# Tuning a minibinder against an alphaproteobacterial DNA-binding protein

A lone tryptophan stood out in this site, which also included a glycine-rich loop and helices carrying several basic side chains. The target was a DNA-binding protein from Alphaproteobacteria, and the binder was a 68-residue minibinder.

Target sequence: MPNPTLTDKQRTPPAAVAKAAAQGLKLREEHGRGGTEIGRRRARQLENREPISERDIKAIYSYFARHTVDKQGKGWADADRPSAGYIAWLLWGGEPGKAWIDTLHARLDDAAD

Starting binder: QDFFDKEELAKKFPPEMREDVREVLEEIERALGGLSEENRREVRERVKRVLDRGWADSELDEIIRRYQ

Predicted structure:
């Protein structure tokens, strides 16, 4: 059986992460870009502040690591014409999500040691 | 008729991402199931290139929208 290292409360998206995900969903609808149904479902999970699994923590961590280069693209954080990459970033929790997930992922790494 | 060898493509990713890779490939197949054989080959090649660079969800969404 898995030995969880994090509580349900720790795995619950903070309000700032939920707000970023909600903004991602709004921009995706408004601009018709930014992510597949996978990103949409992730954003709904975060917006609803549903506790995420340890597998989800690892998946979101990997997402942010793989897409950090998208910040160099045009339209990043542009309020009027946000890039597709920026919208996807928000769907996965945005900067608040990255900060939160980095903390949780570090705890998982420490426990695995 | 399936576009992709979903297990082959998913194995290129860390275990925690493999279910999501399989699911996005299924989404593409559902959205684009009516394509001609030529367009199916184009989609397959475009999706493979995106996945080879790592998963870029926005680029996969763009492929779906382009061919719908």
């Amino acid at each position: 059986m898995p030995n969880p290292t994090l509580t349900d409360k720790q795995r619950t998206p903070p309000a700032a992460v939920a707000k970023a995900a909600a903004q991602g969903l709004k921009l995706r609808e408004e601009h018709g870009r930014g992510g597949t149904e996978i990103g949409r479902r992730r954003a709904r999970q975060l917006e609803n502040r549903e506790p995420i699994s340890e597998r989800d923590i690892k998946a979101i961590y990997s997402y942010f690591a793989r897409h950090t280069v998208d910040k160099q693209g045009k339209g990043w954080a542009d309020a009027d014409r946000p890039s597709a990459g920026y919208i996807a970033w928000l769907l996965w929790g945005g900067e608040p999500g990255k900060a939160w997930i980095d903390t949780l992922h570090a705890r998982l790494d420490d426990a695995a040691d | 008729q399936d576009f992709f060898d979903k297990e082959e493509l998913a194995k290129k990713f860390p275990p925690e991402m493999r279910e999501d890779v399989r699911e996005v490939l299924e989404e593409i197949e559902r959205a684009l199931g009516g394509l001609s054989e030529e367009n199916r080959r184009e989609v397959r090649e475009r999706v493979k290139r995106v996945l080879d660079r790592g998963w870029a969800d926005s680029e996969l969404d763009e492929i779906i929208r382009r061919y719908q």

All structures and binding effects here were computed rather than measured, so they may be mistaken.

Initially, the binder's second helix lay against the target's T36, E37, I38 and several basic residues. The loop before its fourth helix reached the target's H67 and the glycine-rich stretch from G32 to T36. At each step, a script made one or two swaps in the parent sequence, meaning the best design so far.

## Step 1: F13S/L60F

The binder's F13, in the loop before helix 2, rested against target R66, while L60 in helix 4 only grazed target T36. The pair was disfavored by the calculation and dropped. No reliable pose emerged. Serine may have been too small to cover the arginine, but the added bulk at position 60 could also have been responsible.

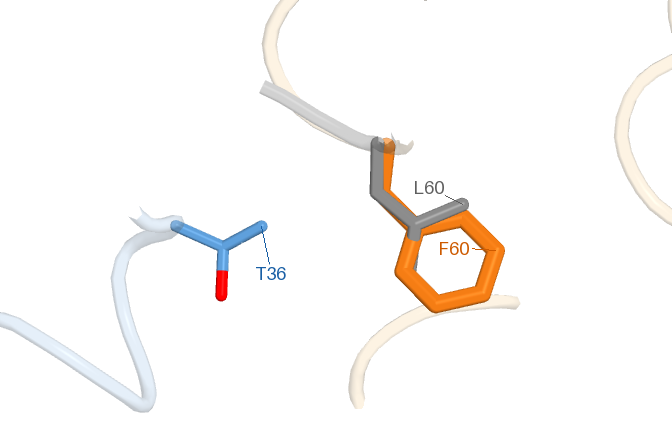
L60F is shown beside target T36, with the old side chain gray, the new one orange and target residues blue. These views use one predicted model apiece and draw its polar contacts as dashes; the text goes by what most predictions agree on, which may be fewer bonds.

## Step 2: D20I/D57M

In helix 2, binder D20 touched target I38 and formed a salt bridge with R42. The binder's loop residue D57 hydrogen-bonded to target T36 and the backbone of T36 and G39. This variant was predicted to bind worse, so the parent sequence stayed. It could not be placed with confidence, plausibly because hydrophobic side chains cannot replace the polar bonds of two carboxylates.

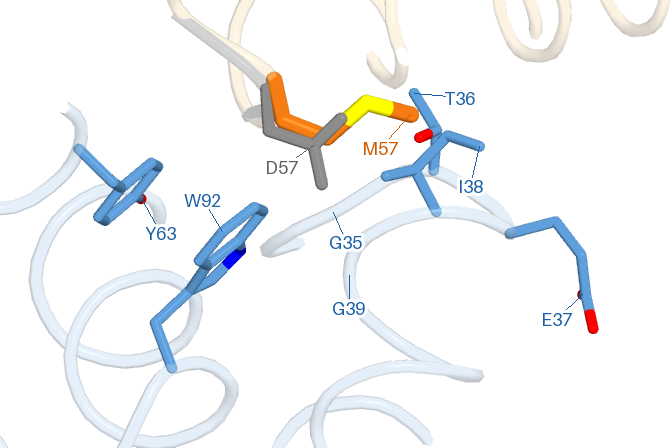
D57M is laid onto the earlier pose near target G35, T36 and G39.

## Step 3: W55K

W55, in the binder's loop before helix 4, leaned on target I38 and hydrogen-bonded through its backbone to H67. Lysine came out ahead in the prediction and entered the parent sequence. It lay against target H67 and formed a salt bridge with D70. A slender, flexible chain probably suited this spot better than a broad ring, although the swap did not separate shape from charge.

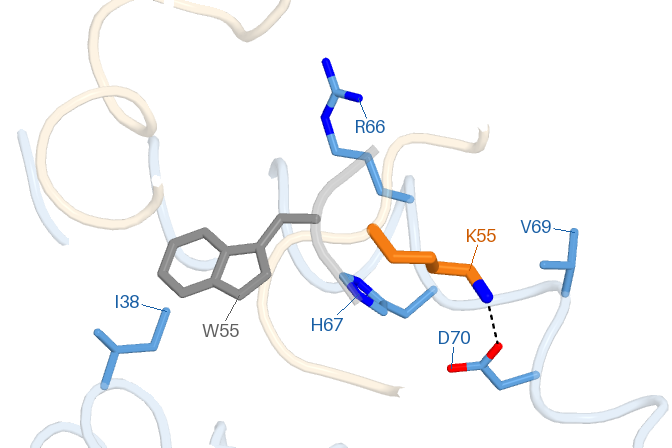
W55K appears with target I38, H67 and D70.

## Step 4: A56I/S58G

In the same binder loop, A56 brushed target I38 and H67, and S58 hydrogen-bonded to target D70. Predicted affinity was higher, and both swaps were kept.

The new I56 settled against target I38 and the tryptophan, W92, with a backbone hydrogen bond to H67. G58 made little contact, while binder E62 reached target A84. Isoleucine likely filled hydrophobic space that alanine had left open, though glycine's flexibility may also have helped.

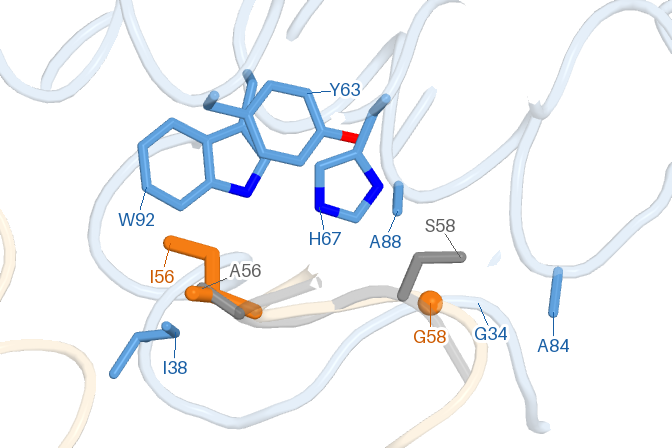
A56I/S58G is shown among target I38, H67, A84 and W92.

## Step 5: G54E/K55H

The backbone of binder G54 hydrogen-bonded to target R66, and its neighbor K55 engaged target H67 and D70. The calculation strongly disfavored this combination, which was discarded. With no dependable pose, the cause remained uncertain. Losing glycine may have restricted the loop, or histidine may have lacked lysine's reach.

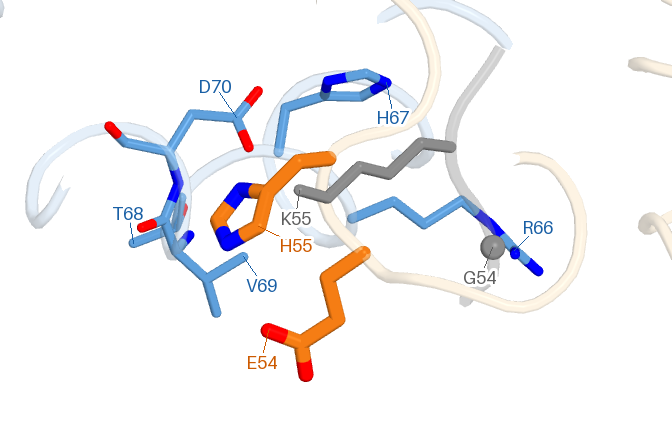
G54E/K55H is overlaid on the earlier pose beside target R66, H67 and D70.

## Step 6: M17L/E19R

Both swaps fell in binder helix 2, where M17 contacted target S62 and R66 and E19 skimmed target R55. The result was expected to be a stronger binder and became the parent sequence.

L17 kept methionine's partners and added target A59, whereas R19 found no lasting contact. Elsewhere, binder D61 gained a hydrogen bond to the backbone of target G35. Leucine may have fitted the target helix more snugly, but its effect was not isolated.

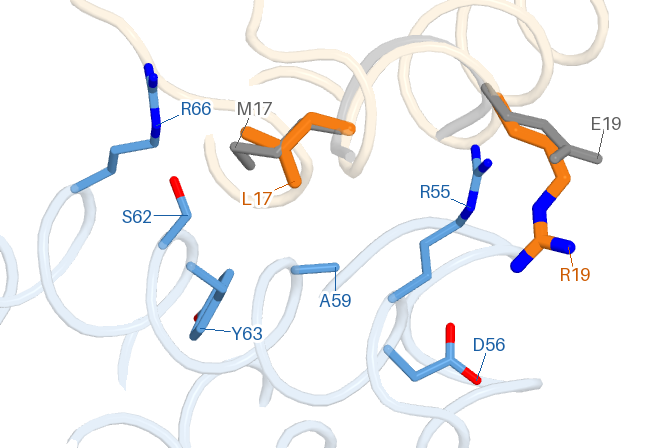
M17L/E19R is drawn with target R55, A59, S62 and R66.

## Step 7: K55F/G58D

In the binder loop, K55 lay along target R66 and H67 and paired with D70, while G58 scarcely reached H67. Predicted affinity was far lower, and neither swap was retained. No convincing complex formed in the model. A rigid ring at 55 may have fitted poorly, or the new aspartate may have been repelled by target D70.

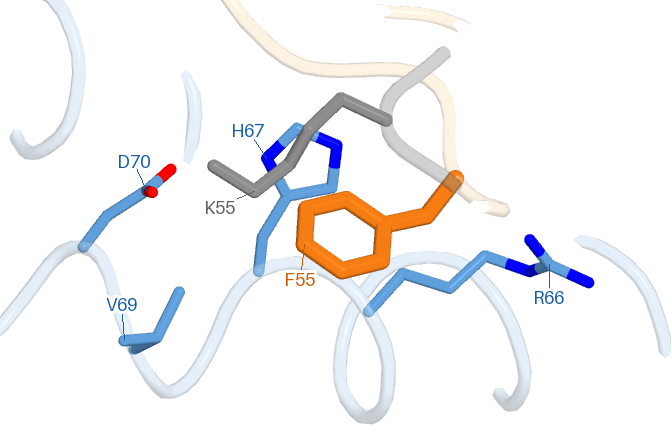
K55F is superimposed on the earlier pose near target R66, H67 and D70.

## Step 8: E27D/L60I

Binder E27, in helix 2, touched target T36 and E37 and hydrogen-bonded to the E37 backbone despite their like charges. L60 in helix 4 had only a glancing contact with target T36. The variant came out far behind in the prediction and was set aside.

D27 traded the backbone bond for a salt bridge with target R41, and I60 pressed against T36. Binder D20 and D57 both lost contact with target I38. Glutamate's reach to the backbone may have been worth more than the new salt bridge, though isoleucine could have shared the blame.

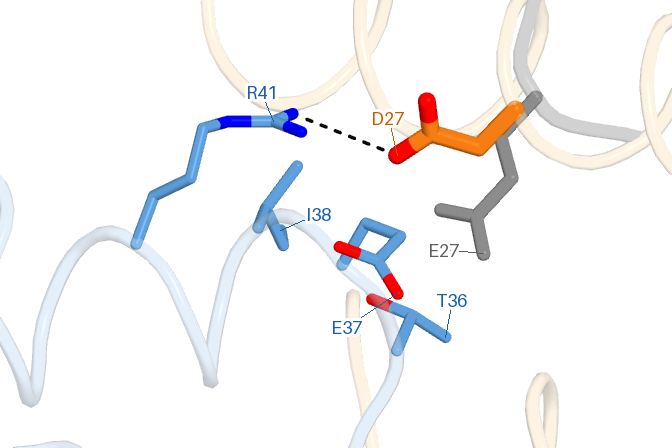
E27D appears beside target T36, E37 and R41.

## Step 9: F13M/E59H

These swaps sat in separate binder loops, with F13 against target R66 and E59 close to the similarly charged target D70. The calculation favored the pair, and both joined the parent sequence.

M13 preserved the R66 contact, while H59 touched and hydrogen-bonded to D70. Binder P14, E16 and R19 also gained contacts with target R66, S62 and R55, respectively. Replacing repulsion with a hydrogen bond was a plausible explanation, although methionine may have contributed.

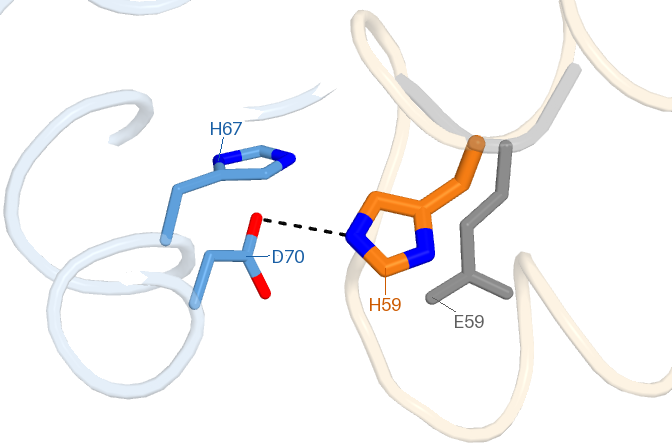
E59H is shown with target H67 and D70.

## Step 10: K55W

By now binder K55 hydrogen-bonded to the backbone of target R66, besides contacting H67 and pairing with D70. With the original tryptophan restored, the design was predicted to bind much worse, so lysine stayed. The variant had no trustworthy pose. As a single swap, it suggested that the remodeled loop could not comfortably hold a bulky aromatic here.

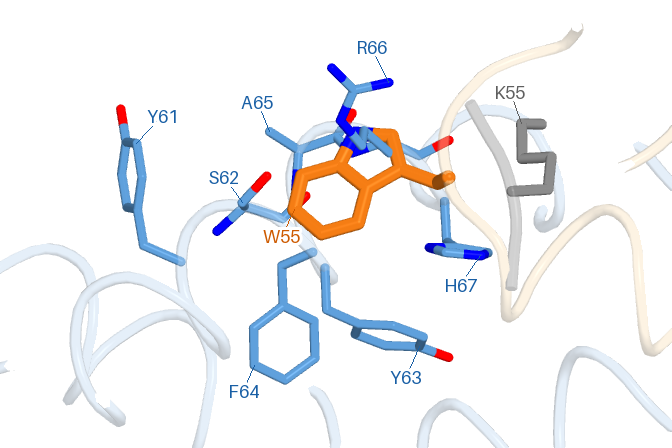
K55W is placed on the earlier pose near target Y63, R66 and H67.

## Step 11: L17A/D61E

L17 in binder helix 2 sat against target A59 and S62. D61 in helix 4 touched target G35 and T36 and hydrogen-bonded to the G35 backbone. This was expected to be a far weaker binder, and the parent sequence stood.

A17 made only faint contact, E61 bonded to the backbone of target G34 instead, and binder D57 no longer rested on target W92. Lost hydrophobic packing, a shifted hold on the glycine-rich loop, or both could have explained the drop.

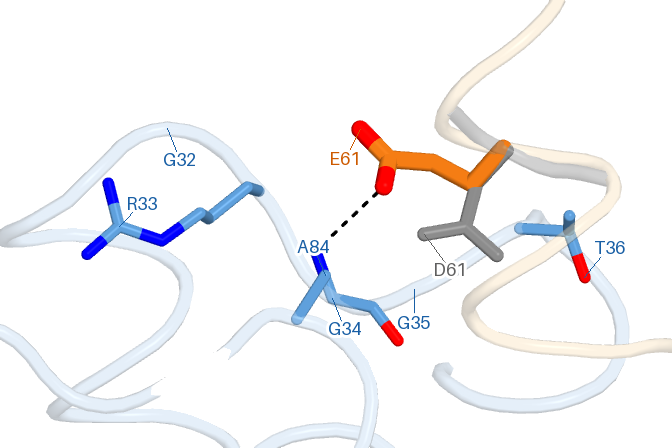
D61E is drawn against target R33, G34, G35 and T36.

## Step 12: E16D/I56A

Binder E16 stretched from helix 2 across target K58, A59 and S62, while the loop's I56 nestled against target Y63 and W92. Shortening both left predicted affinity much lower, and the swaps were dropped. The model gave no secure placement. Alanine probably left the aromatic patch uncovered, and aspartate may have fallen short of the target helix.

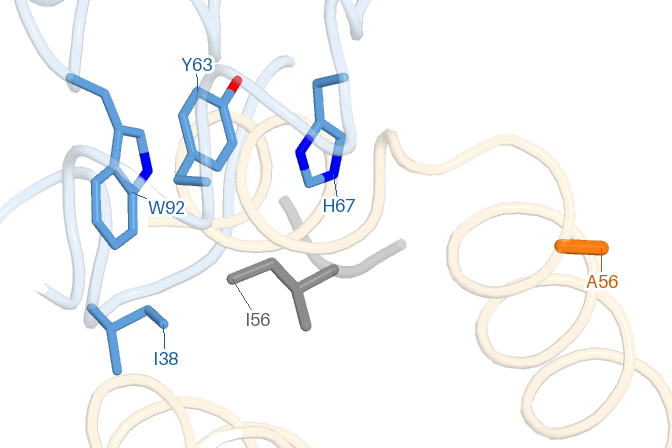
I56A is laid onto the earlier pose among target I38, Y63, H67 and W92.

## Step 13: E27R/H59K

From helix 2, binder E27 bonded to the backbone of target E37, and the loop's H59 bonded to target D70. The pair was heavily disfavored by the calculation and went no further. No reliable pose was found. Arginine's side chain cannot accept a hydrogen bond from a backbone amide, which may have outweighed any attraction between lysine and D70.

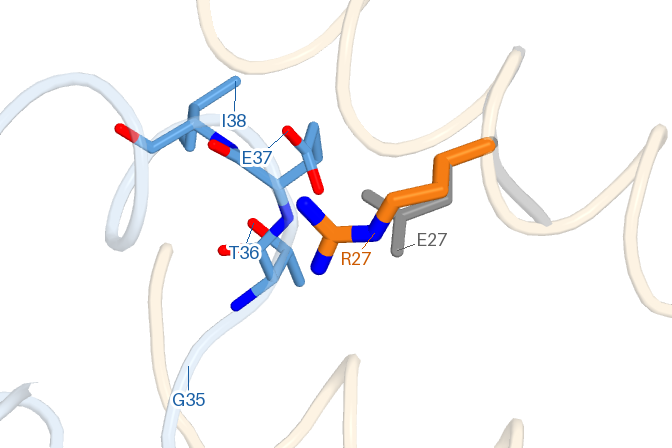
E27R is overlaid on the earlier pose beside target T36, E37 and I38.

## Step 14: K55M

The binder's K55 ran along target R66 and H67, its charged tip pairing with D70. Predicted affinity was essentially unchanged with methionine, and the parent sequence kept lysine.

M55 still touched target H67 but made neither the salt bridge nor the bond to the R66 backbone, and binder M13 lost its R66 contact. Lysine's advantage over tryptophan therefore seemed to owe more to its flexible, unbranched shape than to its charge.

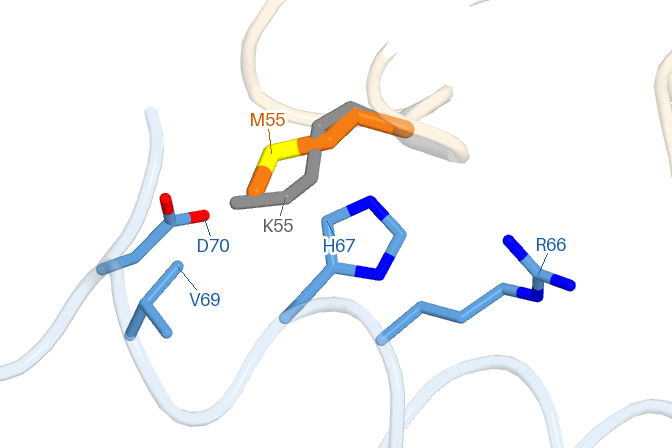
K55M appears with target R66, H67 and D70.

## Step 15: E16D/D61K

E16 in binder helix 2 contacted target K58, A59 and S62, and D61 in helix 4 held the backbone of target G35. The prediction put this variant far behind, so it was discarded. Its placement was uncertain. Lysine probably could not replace aspartate as a hydrogen-bond acceptor, though the shorter residue at 16 clouded that reading.

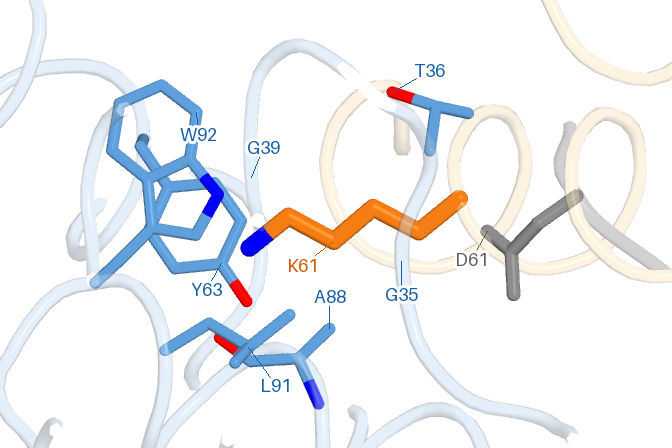
D61K is superimposed on the earlier pose near target G35, T36 and W92.

## Step 16: A10L/D61E

Binder A10, in helix 1, had no persistent target contact, whereas D61 sat on target G35 and T36. The variant was predicted to bind far worse and was not kept.

L10 remained off the interface, and E61 again bonded to the backbone of target G34 rather than G35. Binder D20 regained its salt bridge with target R42, but M13 and D57 lost packing against target R66 and T36, respectively. The repeated shift suggested that glutamate was too long here, although leucine could have disturbed the binder's fold.

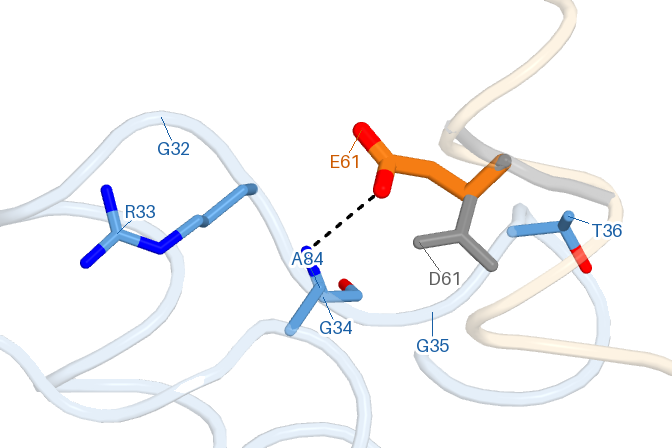
D61E is shown alongside target R33, G34 and G35.

## Step 17: G54Y/D57V

In the binder loop, G54 only brushed target R66 and H67. D57 hydrogen-bonded to the side chains of target T36 and W92 and the backbone of T36 and G39. A much weaker binder was expected from these swaps, and both were rejected. No credible pose remained. Valine's inability to sustain that network was a likely cause, and tyrosine may also have strained the loop.

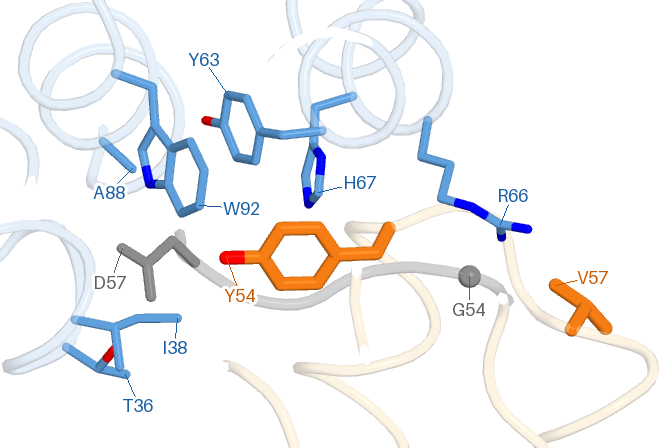
G54Y/D57V is placed on the earlier pose among target T36, R66, H67 and W92.

## Step 18: P14R/D57K

The binder's loop residue P14 rested on target R66, while D57 linked target T36, G39 and W92. Predicted affinity fell sharply, leaving the parent sequence unchanged. The complex could not be modeled with confidence. Lysine presumably broke the aspartate's hydrogen bonds, and arginine may have been repelled by target R66.

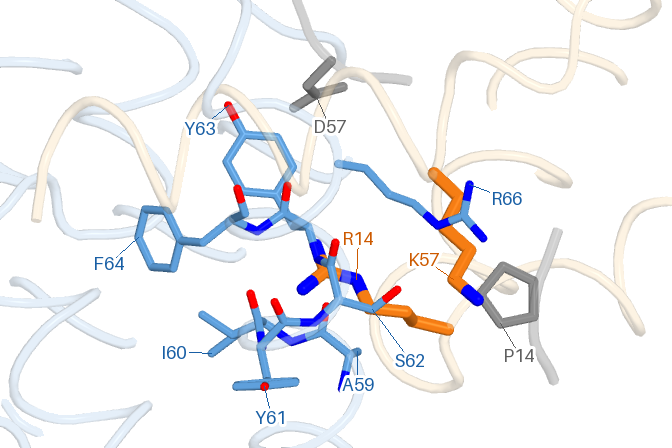
P14R/D57K is laid onto the earlier pose near target S62, Y63 and R66.

## The resulting design

The best design was the one from step 9, carrying F13M/M17L/E19R/W55K/A56I/S58G/E59H. It was predicted to bind far better than the starting binder, with a confidently modeled interface.

Final sequence: QDFFDKEELAKKMPPELRRDVREVLEEIERALGGLSEENRREVRERVKRVLDRGKIDGHLDEIIRRYQ

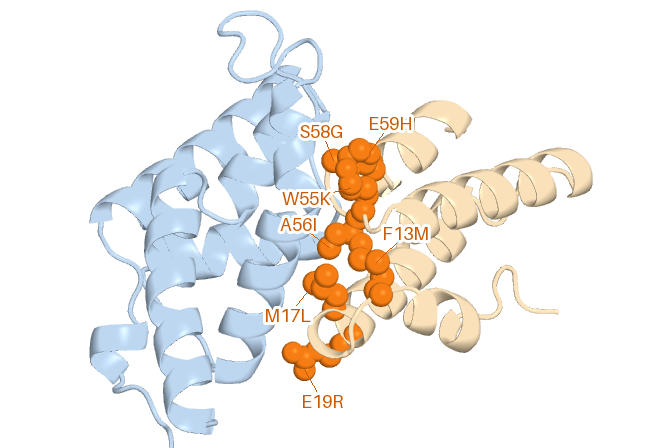
The whole final complex is shown with the target pale blue, the binder pale orange and side chains that differ from the start as orange spheres.

## What this target wanted from a binder

The predictions favored acidic side chains of particular lengths, aimed at the target's backbone. Binder D57 bonded to target T36 and G39 as well as the W92 side chain, D61 to target G35, and E27 to target E37. Every variant that altered one of these came out behind, although each also carried a second swap.

Around them, the favored designs had a flexible, unbranched lysine or methionine at binder position 55, a hydrophobic isoleucine at 56 against target Y63 and W92, glycine at 58, and a hydrogen-bonding histidine at 59 facing target D70. Binder M13, P14, E16 and L17 covered the target helix from K58 to R66.

The calculations argued most directly against tryptophan at binder position 55. Paired swaps also cautioned against other rings there, replacing G54, shortening residues 16, 17 or 56, and changing the length or charge of the three anchoring acids.